The target is a flavodoxin-like domain-containing protein from Candidatus Diapherotrites archaeon; its partner here is a 79-residue designed minibinder.

Target sequence: MKKVLIAYYSFGETKSVADRINKILEKEMSSQIFLIEDKKNYSIKDQFKKEKELELKNPVPSMKEIDYLFIGSPIVSFSSAPIVNVFLKNLNQKELSNKKIFLFATGIGLPGNTIKKMRGILSMNGIDVEKDRVFSSIFRFDEKKLKEVDEFIKETIKK

Starting binder sequence: SLREYERQGRRLYREVAPEDRPALLRKHNIIRTFIEAFAERLEEEGDEETEERLDAAREEARQFIARVAEAVRELRRRQ

Co-folded model of the target and the binder:
Amino acid sequence: MKKVLIAYYSFGETKSVADRINKILEKEMSSQIFLIEDKKNYSIKDQFKKEKELELKNPVPSMKEIDYLFIGSPIVSFSSAPIVNVFLKNLNQKELSNKKIFLFATGIGLPGNTIKKMRGILSMNGIDVEKDRVFSSIFRFDEKKLKEVDEFIKETIKK
Amino acid sequence: SLREYERQGRRLYREVAPEDRPALLRKHNIIRTFIEAFAERLEEEGDEETEERLDAAREEARQFIARVAEAVRELRRRQ
């Protein structure tokens, strides 16, 4: 049985996407969620003000037993959330060798470079990303939007 | 400006379906939070990166208002 870790930070819709991914994958795999949080529980506003001081509340878990890693971030000021960047920088390349890594991001209906930022950080550590997807809407994420998550999972896992 | 952004939002969001208003307000407030955060950071530590992020957050506000206004116009056309 494949093992999946879904790591994300959210103040809104990223949780909805992460929950949907987990719901789909737990039918066929051992799926777990890891909440990316900063040690001091800074709001998104304070994360930007205190960016250099951010530390993970919980250390990055061991990836040795994980086959698939999903990493999610909201699109924030056209980029990834600061605490997600900290998580990405703390990933151990040795443990992720031969693992499949996927990125997702959620937006408010506007374009952004969040995926590019996340890929760039991973690339600096020699970590390749298998696939990524942005889910974006000015409205709430309804069932139509969440079905786009189902399509993403079909494209990533059932190839 | 923030005052104009708030005024435009209040006017537009009333015209959207009630079930969608909470999401619009949340997203509106998130963008305001970014503008405030970068404005405060710029005042404390004026640097080019912070200026660029503040400009980006202000553009995000303009684009969000424009996208909501477009959605409202589409609803009116169907009525």

Structures and outcomes alike are computed, not measured: each effect on binding is a prediction, made by scoring interfaces that were themselves generated by a model.

Round 1 tested A57S and R67Y, both on the binder's helix 3. Together they were computed to be unfavorable, so the starting design remained the current lead. Ala57 had only grazed the target's Ser77, and Ser57 formed a hydrogen bond to it. Arg67 had used its side chain to hydrogen-bond to the backbone of the target's Gly109; Tyr67 lay against target Ile138 instead. Binder Phe64 lost its own contact with Ile138, so the new ring may have replaced existing packing more than it added to it, at the price of a polar link.

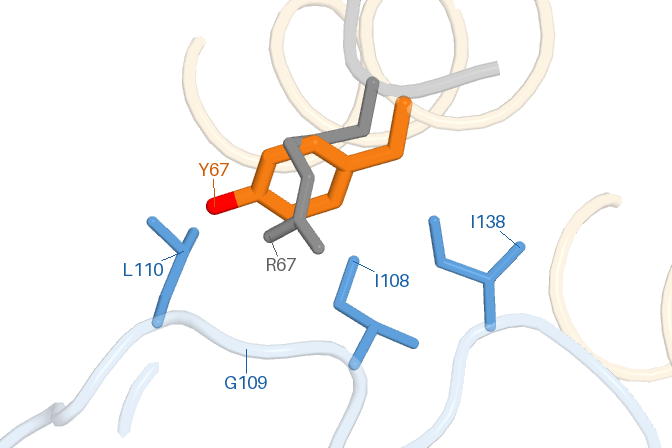
Close-up of R67Y, with the old side chain in gray, the new one in orange, and target residues Ile108, Gly109, Leu110 and Ile138 in blue. Each close-up shows one of several predicted models, with close polar atoms joined by dashes; only those that persist from model to model count as bonds in the text.

Round 2 tested A56D and Q63Y on helix 3 of the starting design. The pair was expected to enhance affinity, and it became the current lead. Gln63 had rested on the target's Leu110 alone, whereas Tyr63 covered Ile108, Gly109 and Leu110. Asp56 kept Ala56's contact with target Phe78 and added Ser77. Nearby, Glu59 gained contact with Phe78 and Arg67 with Ile138, while Arg67 gave up its hydrogen bond to Gly109. A plausible reason for the gain is the larger aromatic surface of Tyr63 over a largely nonpolar patch, although A56D was not tested separately.

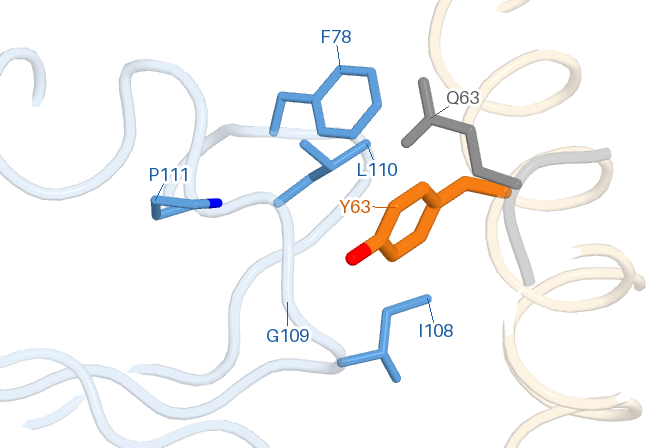
Close-up of Q63Y, with target residues Phe78, Ile108, Gly109, Leu110 and Pro111.

Round 3 combined A23W and T33G on helix 2 with E59L and E60L on helix 3. The set was computed to be strongly unfavorable, and the round 2 design stayed the current lead. The whole binder shifted on the target. Ala23 had touched the target's Phe139 and Arg140; Trp23 reached Glu13 and Arg140 but lost Phe139. Gly33 kept only a trace of Thr33's contact with Lys45 and none with Ile44. Leu59 still met Phe78, and Leu60 still met Phe78 and Ile108, so these two exchanges brought no new partners. Lys27 also lost its hydrogen bond to the backbone of Phe139. The bulk of Trp23 in place of a small alanine may have helped displace the helix.

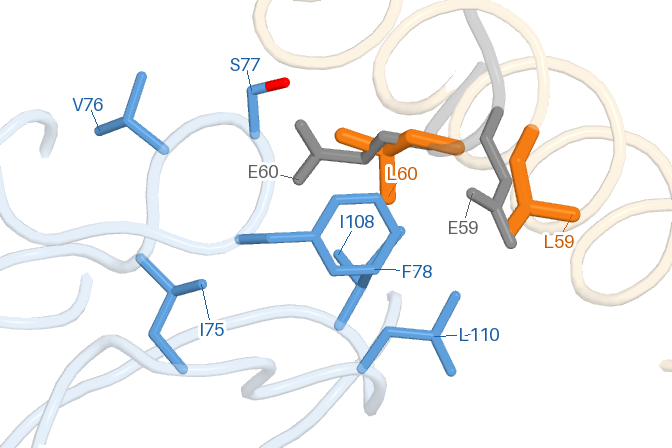
Close-up of E59L and E60L, with target residues Ile75, Val76, Ser77, Phe78, Ile108 and Leu110.

Round 4 tested E19Y, D20P and R26E on helix 2 together with Y63H on helix 3. This combination was expected to reduce affinity, so the current lead was unchanged. Residue 19 had no lasting target contact before or after, and Pro20 still touched Phe139. Arg26, however, had formed a salt bridge with the target's Glu13, and Glu26 formed no steady contact. His63 kept Ile108 and Leu110 but lost Gly109. Placing a negative charge near Glu13 probably contributed, since like charges repel.

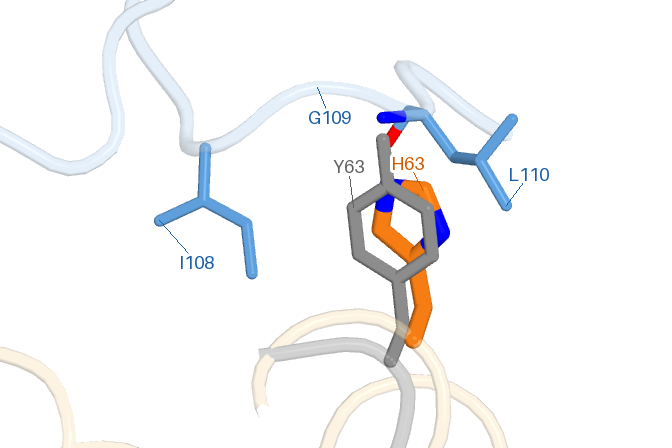
Close-up of Y63H, with target residues Ile108, Gly109 and Leu110.

Round 5 tested D20L and E36W on helix 2, and R53N and Y63K on helix 3. The set was computed to be strongly unfavorable; the current lead held. The model could not place this variant reliably, so its new contacts cannot be read. In the lead, Asp20 lay on the target's Phe139, Glu36 brushed Lys45, Arg53 sat lightly near Glu51, Val76, Ser77 and Ser79, and Tyr63 covered Ile108, Gly109 and Leu110. Lys63 would replace an aromatic ring with a charged chain beside nonpolar residues, which may be part of the problem, but four changes came together.

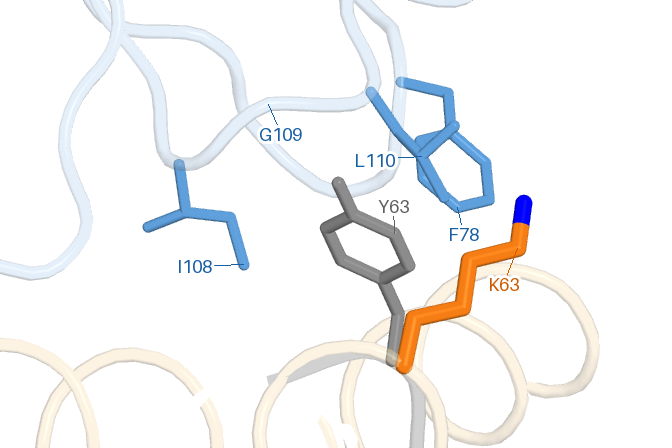
Close-up of Y63K, with the variant laid onto the earlier design's pose and target residues Phe78, Ile108, Gly109 and Leu110 shown.

Round 6 tested R26H, I30F and T33Q on helix 2 with A57L on helix 3. The combination was computed to be roughly neutral, and the current lead was kept. His26 lost the salt bridge to the target's Glu13. Phe30 retained Ile30's contact with Phe11 and added Ile44, while Gln33 only skimmed Ile44 and no longer met Lys45. Leu57 lay more firmly against Ser77, where Arg53 also gained contact. The added nonpolar contacts may have offset the lost charge pairing.

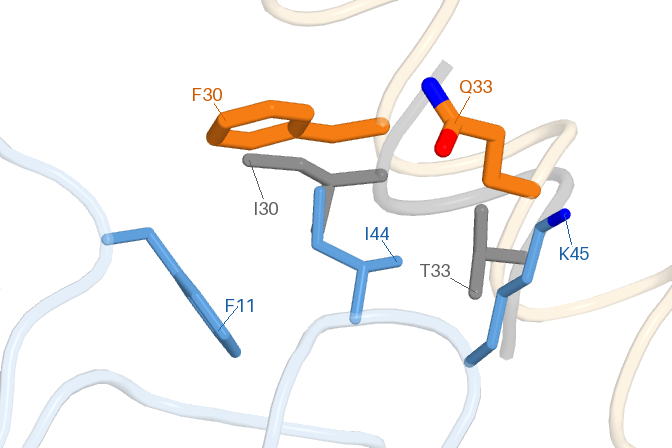
Close-up of I30F and T33Q, with target residues Phe11, Ile44 and Lys45.

Round 7 tested E19Q, K27M, E40R and R41A, all on helix 2. The four were expected to reduce affinity greatly, leaving the current lead in place. No dependable pose emerged for the variant. What it put at risk is clear from the lead: Lys27 paired with the target's Glu13 and hydrogen-bonded to the backbone of Ser137, Ile138 and Phe139; Glu40 formed salt bridges with Lys45 and Lys49; and Arg41 hydrogen-bonded to the backbone of Phe48 and paired with Glu51. One likely contributor is E40R, which sets a positive charge opposite two lysines.

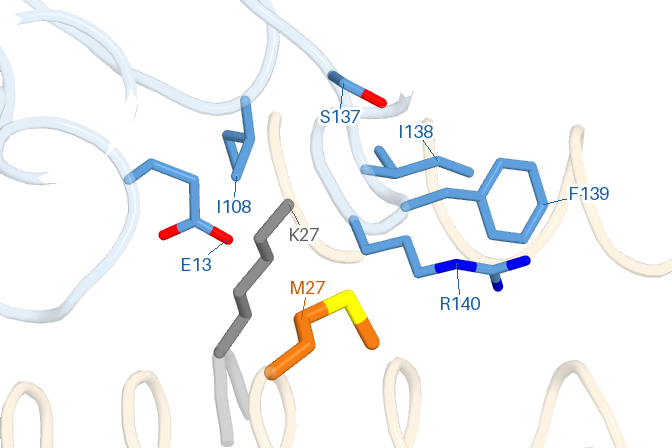
Close-up of K27M, with the variant laid onto the earlier design's pose and target residues Glu13, Ile108, Ser137, Ile138, Phe139 and Arg140 shown.

Round 8 paired A23V on helix 2 with Y63H on helix 3. The pair was computed to be strongly unfavorable, so the current lead stood. Val23 stayed on the target's Phe139 but lost Arg140. His63 kept only Leu110 of the three residues Tyr63 had covered. Elsewhere, Thr33 lost Ile44 and Asp56 lost Ser77, though Ala71 gained Phe139. Histidine's smaller, more polar ring may suit the patch around Ile108 and Leu110 less well than tyrosine's, but A23V could also have contributed.

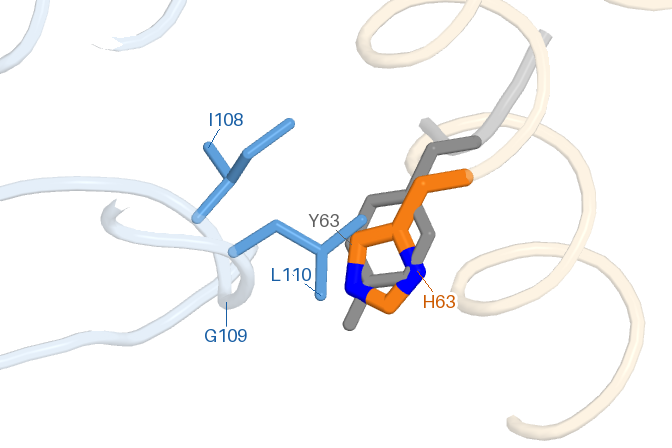
Close-up of Y63H, with target residues Ile108, Gly109 and Leu110.

Round 9 tested K27H, I31Y, F38Y and R41D along helix 2. The net effect was predicted to be close to zero, and the current lead did not change. His27 lost the salt bridge to the target's Glu13 and the backbone hydrogen bonds, keeping a nonpolar contact with Ile108. Tyr31 strengthened what had been a faint touch on Ile108. Tyr38 gave up Phe48 for a weak touch on Ser77, and Asp41 exchanged Arg41's links to Phe48 and Glu51 for a salt bridge with Lys49. Val16 also gained Phe139, and Glu19 gained Arg140. These new contacts may have compensated for those lost.

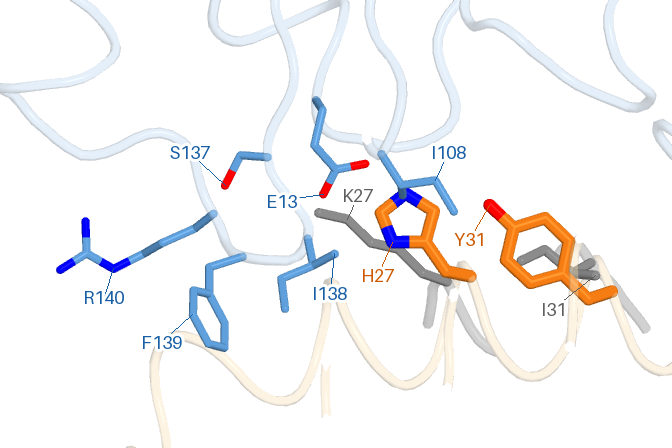
Close-up of K27H and I31Y, with target residues Glu13, Ile108, Ser137, Ile138, Phe139 and Arg140.

Round 10 tested E36P and E44K, both on helix 2. The pair was expected to reduce affinity greatly, and the current lead remained. Glu36 had brushed the target's Lys45, while Pro36 made no steady contact. Glu44 had formed a salt bridge with Lys49; Lys44 formed none. Thr33 also lost Ile44, and Ala37 lost Lys45. Reversing the charge at position 44 probably hurt, because lysine cannot pair with lysine, but the proline's share cannot be separated.

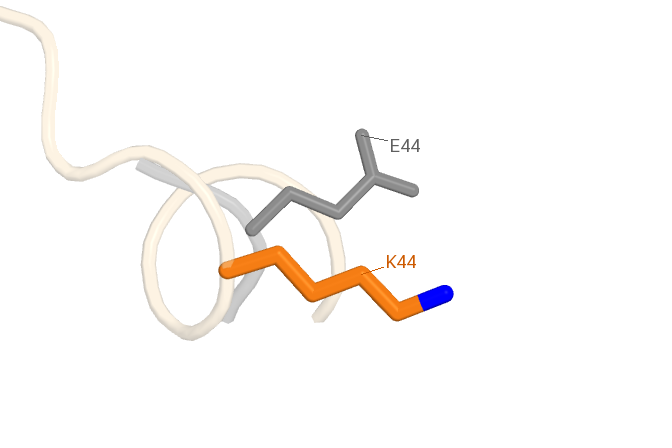
Close-up of E44K, with the old binder laid onto the new pose and no target residue close enough to be drawn.

Round 11 tested E19L and R26V on helix 2. Together they were computed to be strongly unfavorable; the current lead was retained. Leu19 gained a faint touch on the target's Arg140. Val26 replaced the salt bridge to Glu13 with an equally faint touch on Phe11. Phe34 gained Ser77 and Ala71 gained Phe139. Losing the charge pair at position 26 may have mattered, yet R26H had also lost it in a roughly neutral set, so the contacts do not fully explain the size of this drop.

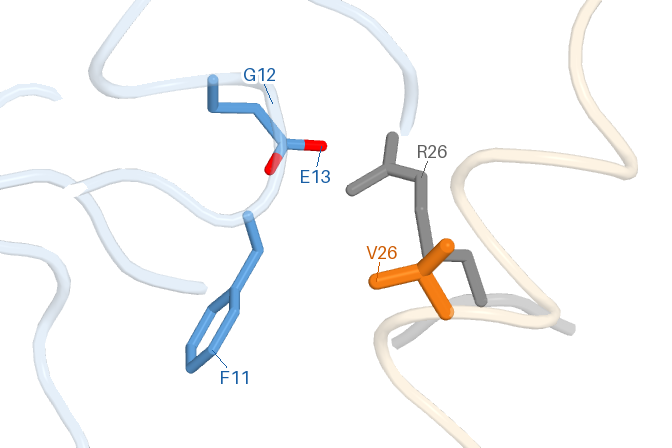
Close-up of R26V, with target residues Phe11, Gly12 and Glu13.

Round 12 tested T33L on helix 2 with A57S, E59I and E60T on helix 3. The combination was expected to reduce affinity greatly, so the current lead carried on. In it, Thr33 met the target's Ile44 and Lys45, Ala57 grazed Ser77, Glu59 lay on Phe78, and Glu60 touched Phe78 and Ile108. The variant had no trustworthy pose, so nothing shows which of these contacts survived, and the cause stays open.

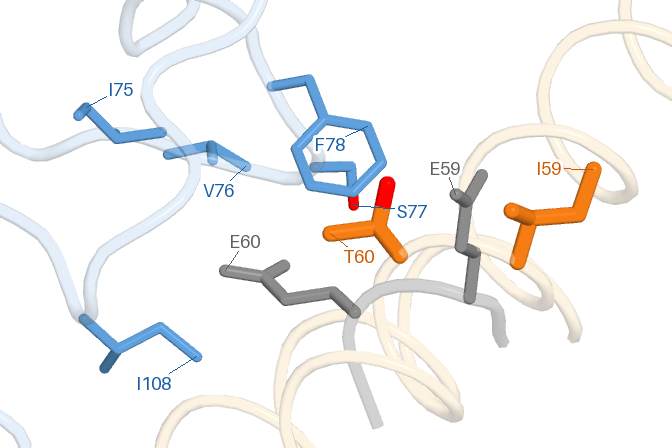
Close-up of E59I and E60T, with the variant laid onto the earlier design's pose and target residues Ile75, Val76, Ser77, Phe78 and Ile108 shown.

Round 13 tested D20N and I30L on helix 2 with E60L and Y63F on helix 3. The set was computed to be strongly unfavorable, and the current lead was unchanged. Again the model gave no reliable placement. The lead's Asp20 met the target's Phe139, Ile30 met Phe11, Glu60 met Phe78 and Ile108, and Tyr63 spanned Ile108 to Leu110. Phe63 would keep an aromatic ring, and Leu30 a nonpolar side chain, so these swaps look mild on paper; the contacts do not say which change was costly.

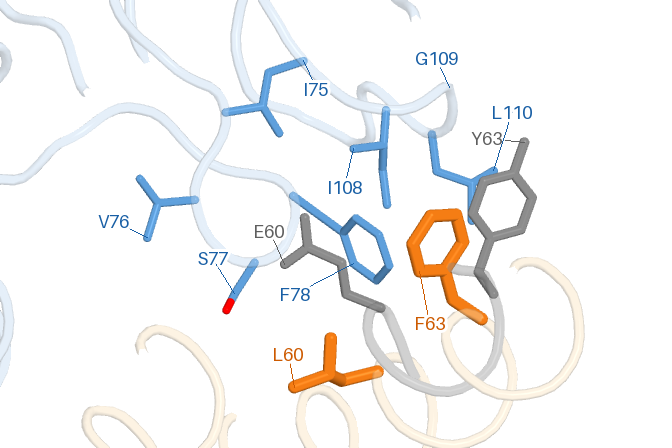
Close-up of E60L and Y63F, with the variant laid onto the earlier design's pose and target residues Ile75, Val76, Ser77, Phe78, Ile108, Gly109 and Leu110 shown.

Round 14 tested I30L and F34M on helix 2 with D56N and A71I on helix 3. The four were expected to enhance affinity, and this design replaced the round 2 design as the current lead. Leu30 kept the contact with the target's Phe11. Met34 held on to Phe48 and Val76, exchanging Phe11 for Lys45. Asn56 stayed on Phe78 but lost Ser77. Ile71 turned Ala71's slight touch on Ile138 and Phe139 into firm contact. That larger nonpolar side chain is a reasonable source of the gain, though no variant isolates it.

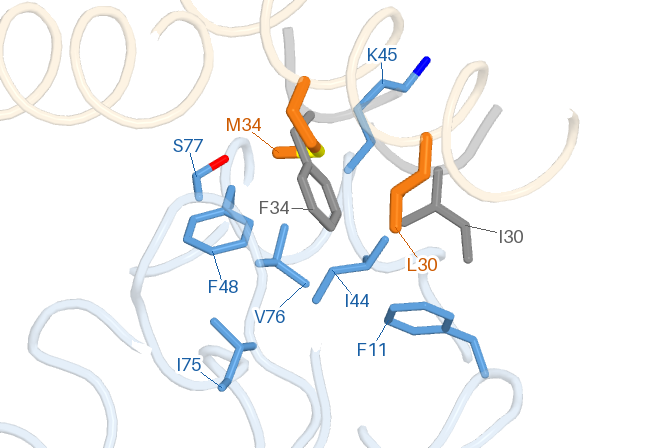
Close-up of I30L and F34M, with target residues Phe11, Ile44, Lys45, Phe48, Ile75, Val76 and Ser77.

Round 15 tested R26Y and T33W on helix 2 of the new lead. The pair was computed to be unfavorable, so the round 14 design stayed in front. Tyr26 gave up the salt bridge to the target's Glu13 and lay on Phe11 instead. Trp33, despite its size, made less of Lys45 than Thr33 had, and Ala23 lost Phe139. The large ring at position 33 may simply have fitted poorly there.

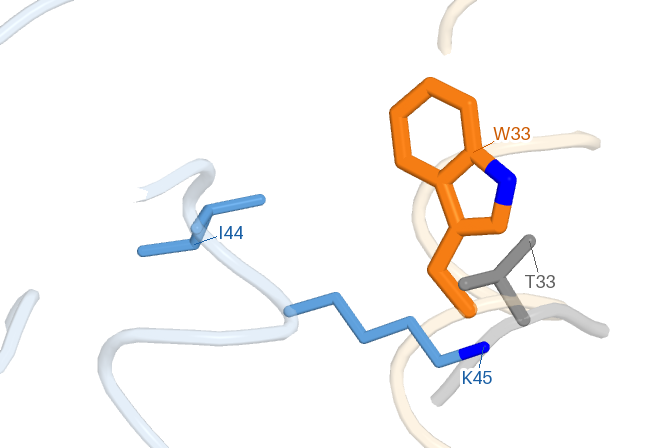
Close-up of T33W, with target residues Ile44 and Lys45.

Round 16 tested K27E and L30V on helix 2 with E60D and I71T on helix 3. The set was expected to reduce affinity greatly, and the current lead was kept. Glu27 retained only Ile108, losing the salt bridge with the target's Glu13 and the hydrogen bonds to the backbone of Ser137, Ile138 and Phe139. Val30 and Asp60 kept their predecessors' contacts, while Thr71 lost Ile138. Arg26 gained contacts with Phe11 and Gly12. Setting a negative charge near Glu13 is a likely contributor.

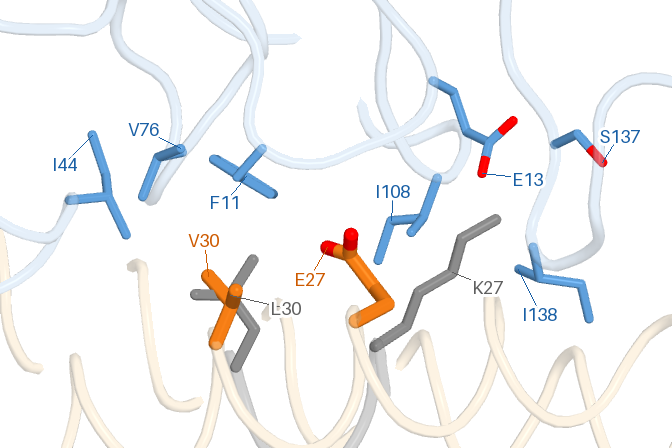
Close-up of K27E and L30V, with target residues Phe11, Glu13, Ile44, Val76, Ile108, Ser137 and Ile138.

Round 17 tested L24F on helix 2 with R53M, D55R and E60T on helix 3. Together they were computed to be favorable, and the design became the current lead. Phe24 kept the target's Phe139 but lost Ile138. Arg53 had touched Phe48 and paired with Glu51, but it also sat near the like-charged Lys117; Met53 instead lay on Ser77 and hydrogen-bonded to it through its own backbone. Residue 55 made no steady contact either way, and Thr60 touched the target only lightly. Glu36 gained a salt bridge with Lys45, and Ala37 gained Phe48. Removing the like charge near Lys117 may have helped, but the four changes were not separated.

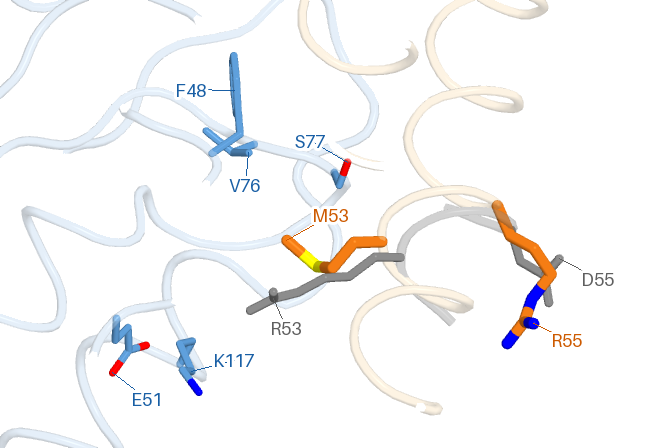
Close-up of R53M and D55R, with target residues Phe48, Glu51, Val76, Ser77 and Lys117.

The round 17 design was the overall best, with a large predicted improvement over the start and a confidently modelled interface.

Final binder sequence: SLREYERQGRRLYREVAPEDRPAFLRKHNLIRTMIEAFAERLEEEGDEETEEMLRNARETARYFIARVAEIVRELRRRQ

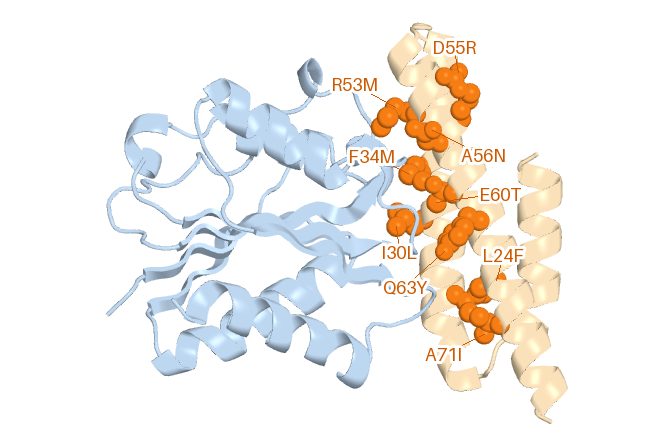
The whole final complex, with the target in pale blue, the binder in pale orange, and side chains that differ from the start as orange spheres.

What does this target want from a binder? The predictions favor two helices that combine nonpolar contact with well-placed charge. On helix 3, position 63 favors tyrosine over the target's Ile108, Gly109 and Leu110; sets containing histidine, lysine or phenylalanine there all fared worse. Position 71 favors a bulky nonpolar residue such as isoleucine against Ile138 and Phe139. Around Ser77 and Phe78, Met53 and Asn56 belong to the best design, with Met53 and Ala57 offering backbone hydrogen bonds and Asn56 a side-chain one.

On helix 2, positions 30 and 34 favor nonpolar side chains: Leu30 near Phe11 and Ile44, Met34 near Phe48 and Val76. Ala23 is best left small, since both larger replacements came in strongly unfavorable sets. Lys27 suits Glu13 and the backbone from Ser137 to Phe139, although histidine was tolerated in one combination. Negative residues at 36 and 40 suit Lys45, and one at 44 can answer Lys49.

The predictions advise against negative charge at 26 or 27 near Glu13, positive charge at 40 or 44 near the lysines, and proline within helix 2. They also give no support for making Glu59 nonpolar: leucine and isoleucine there both appeared in strongly unfavorable sets. Position 60 is less clear, as threonine appeared in both a losing set and the best design. Because every round changed several residues at once, these are leanings to test one mutation at a time, not settled rules.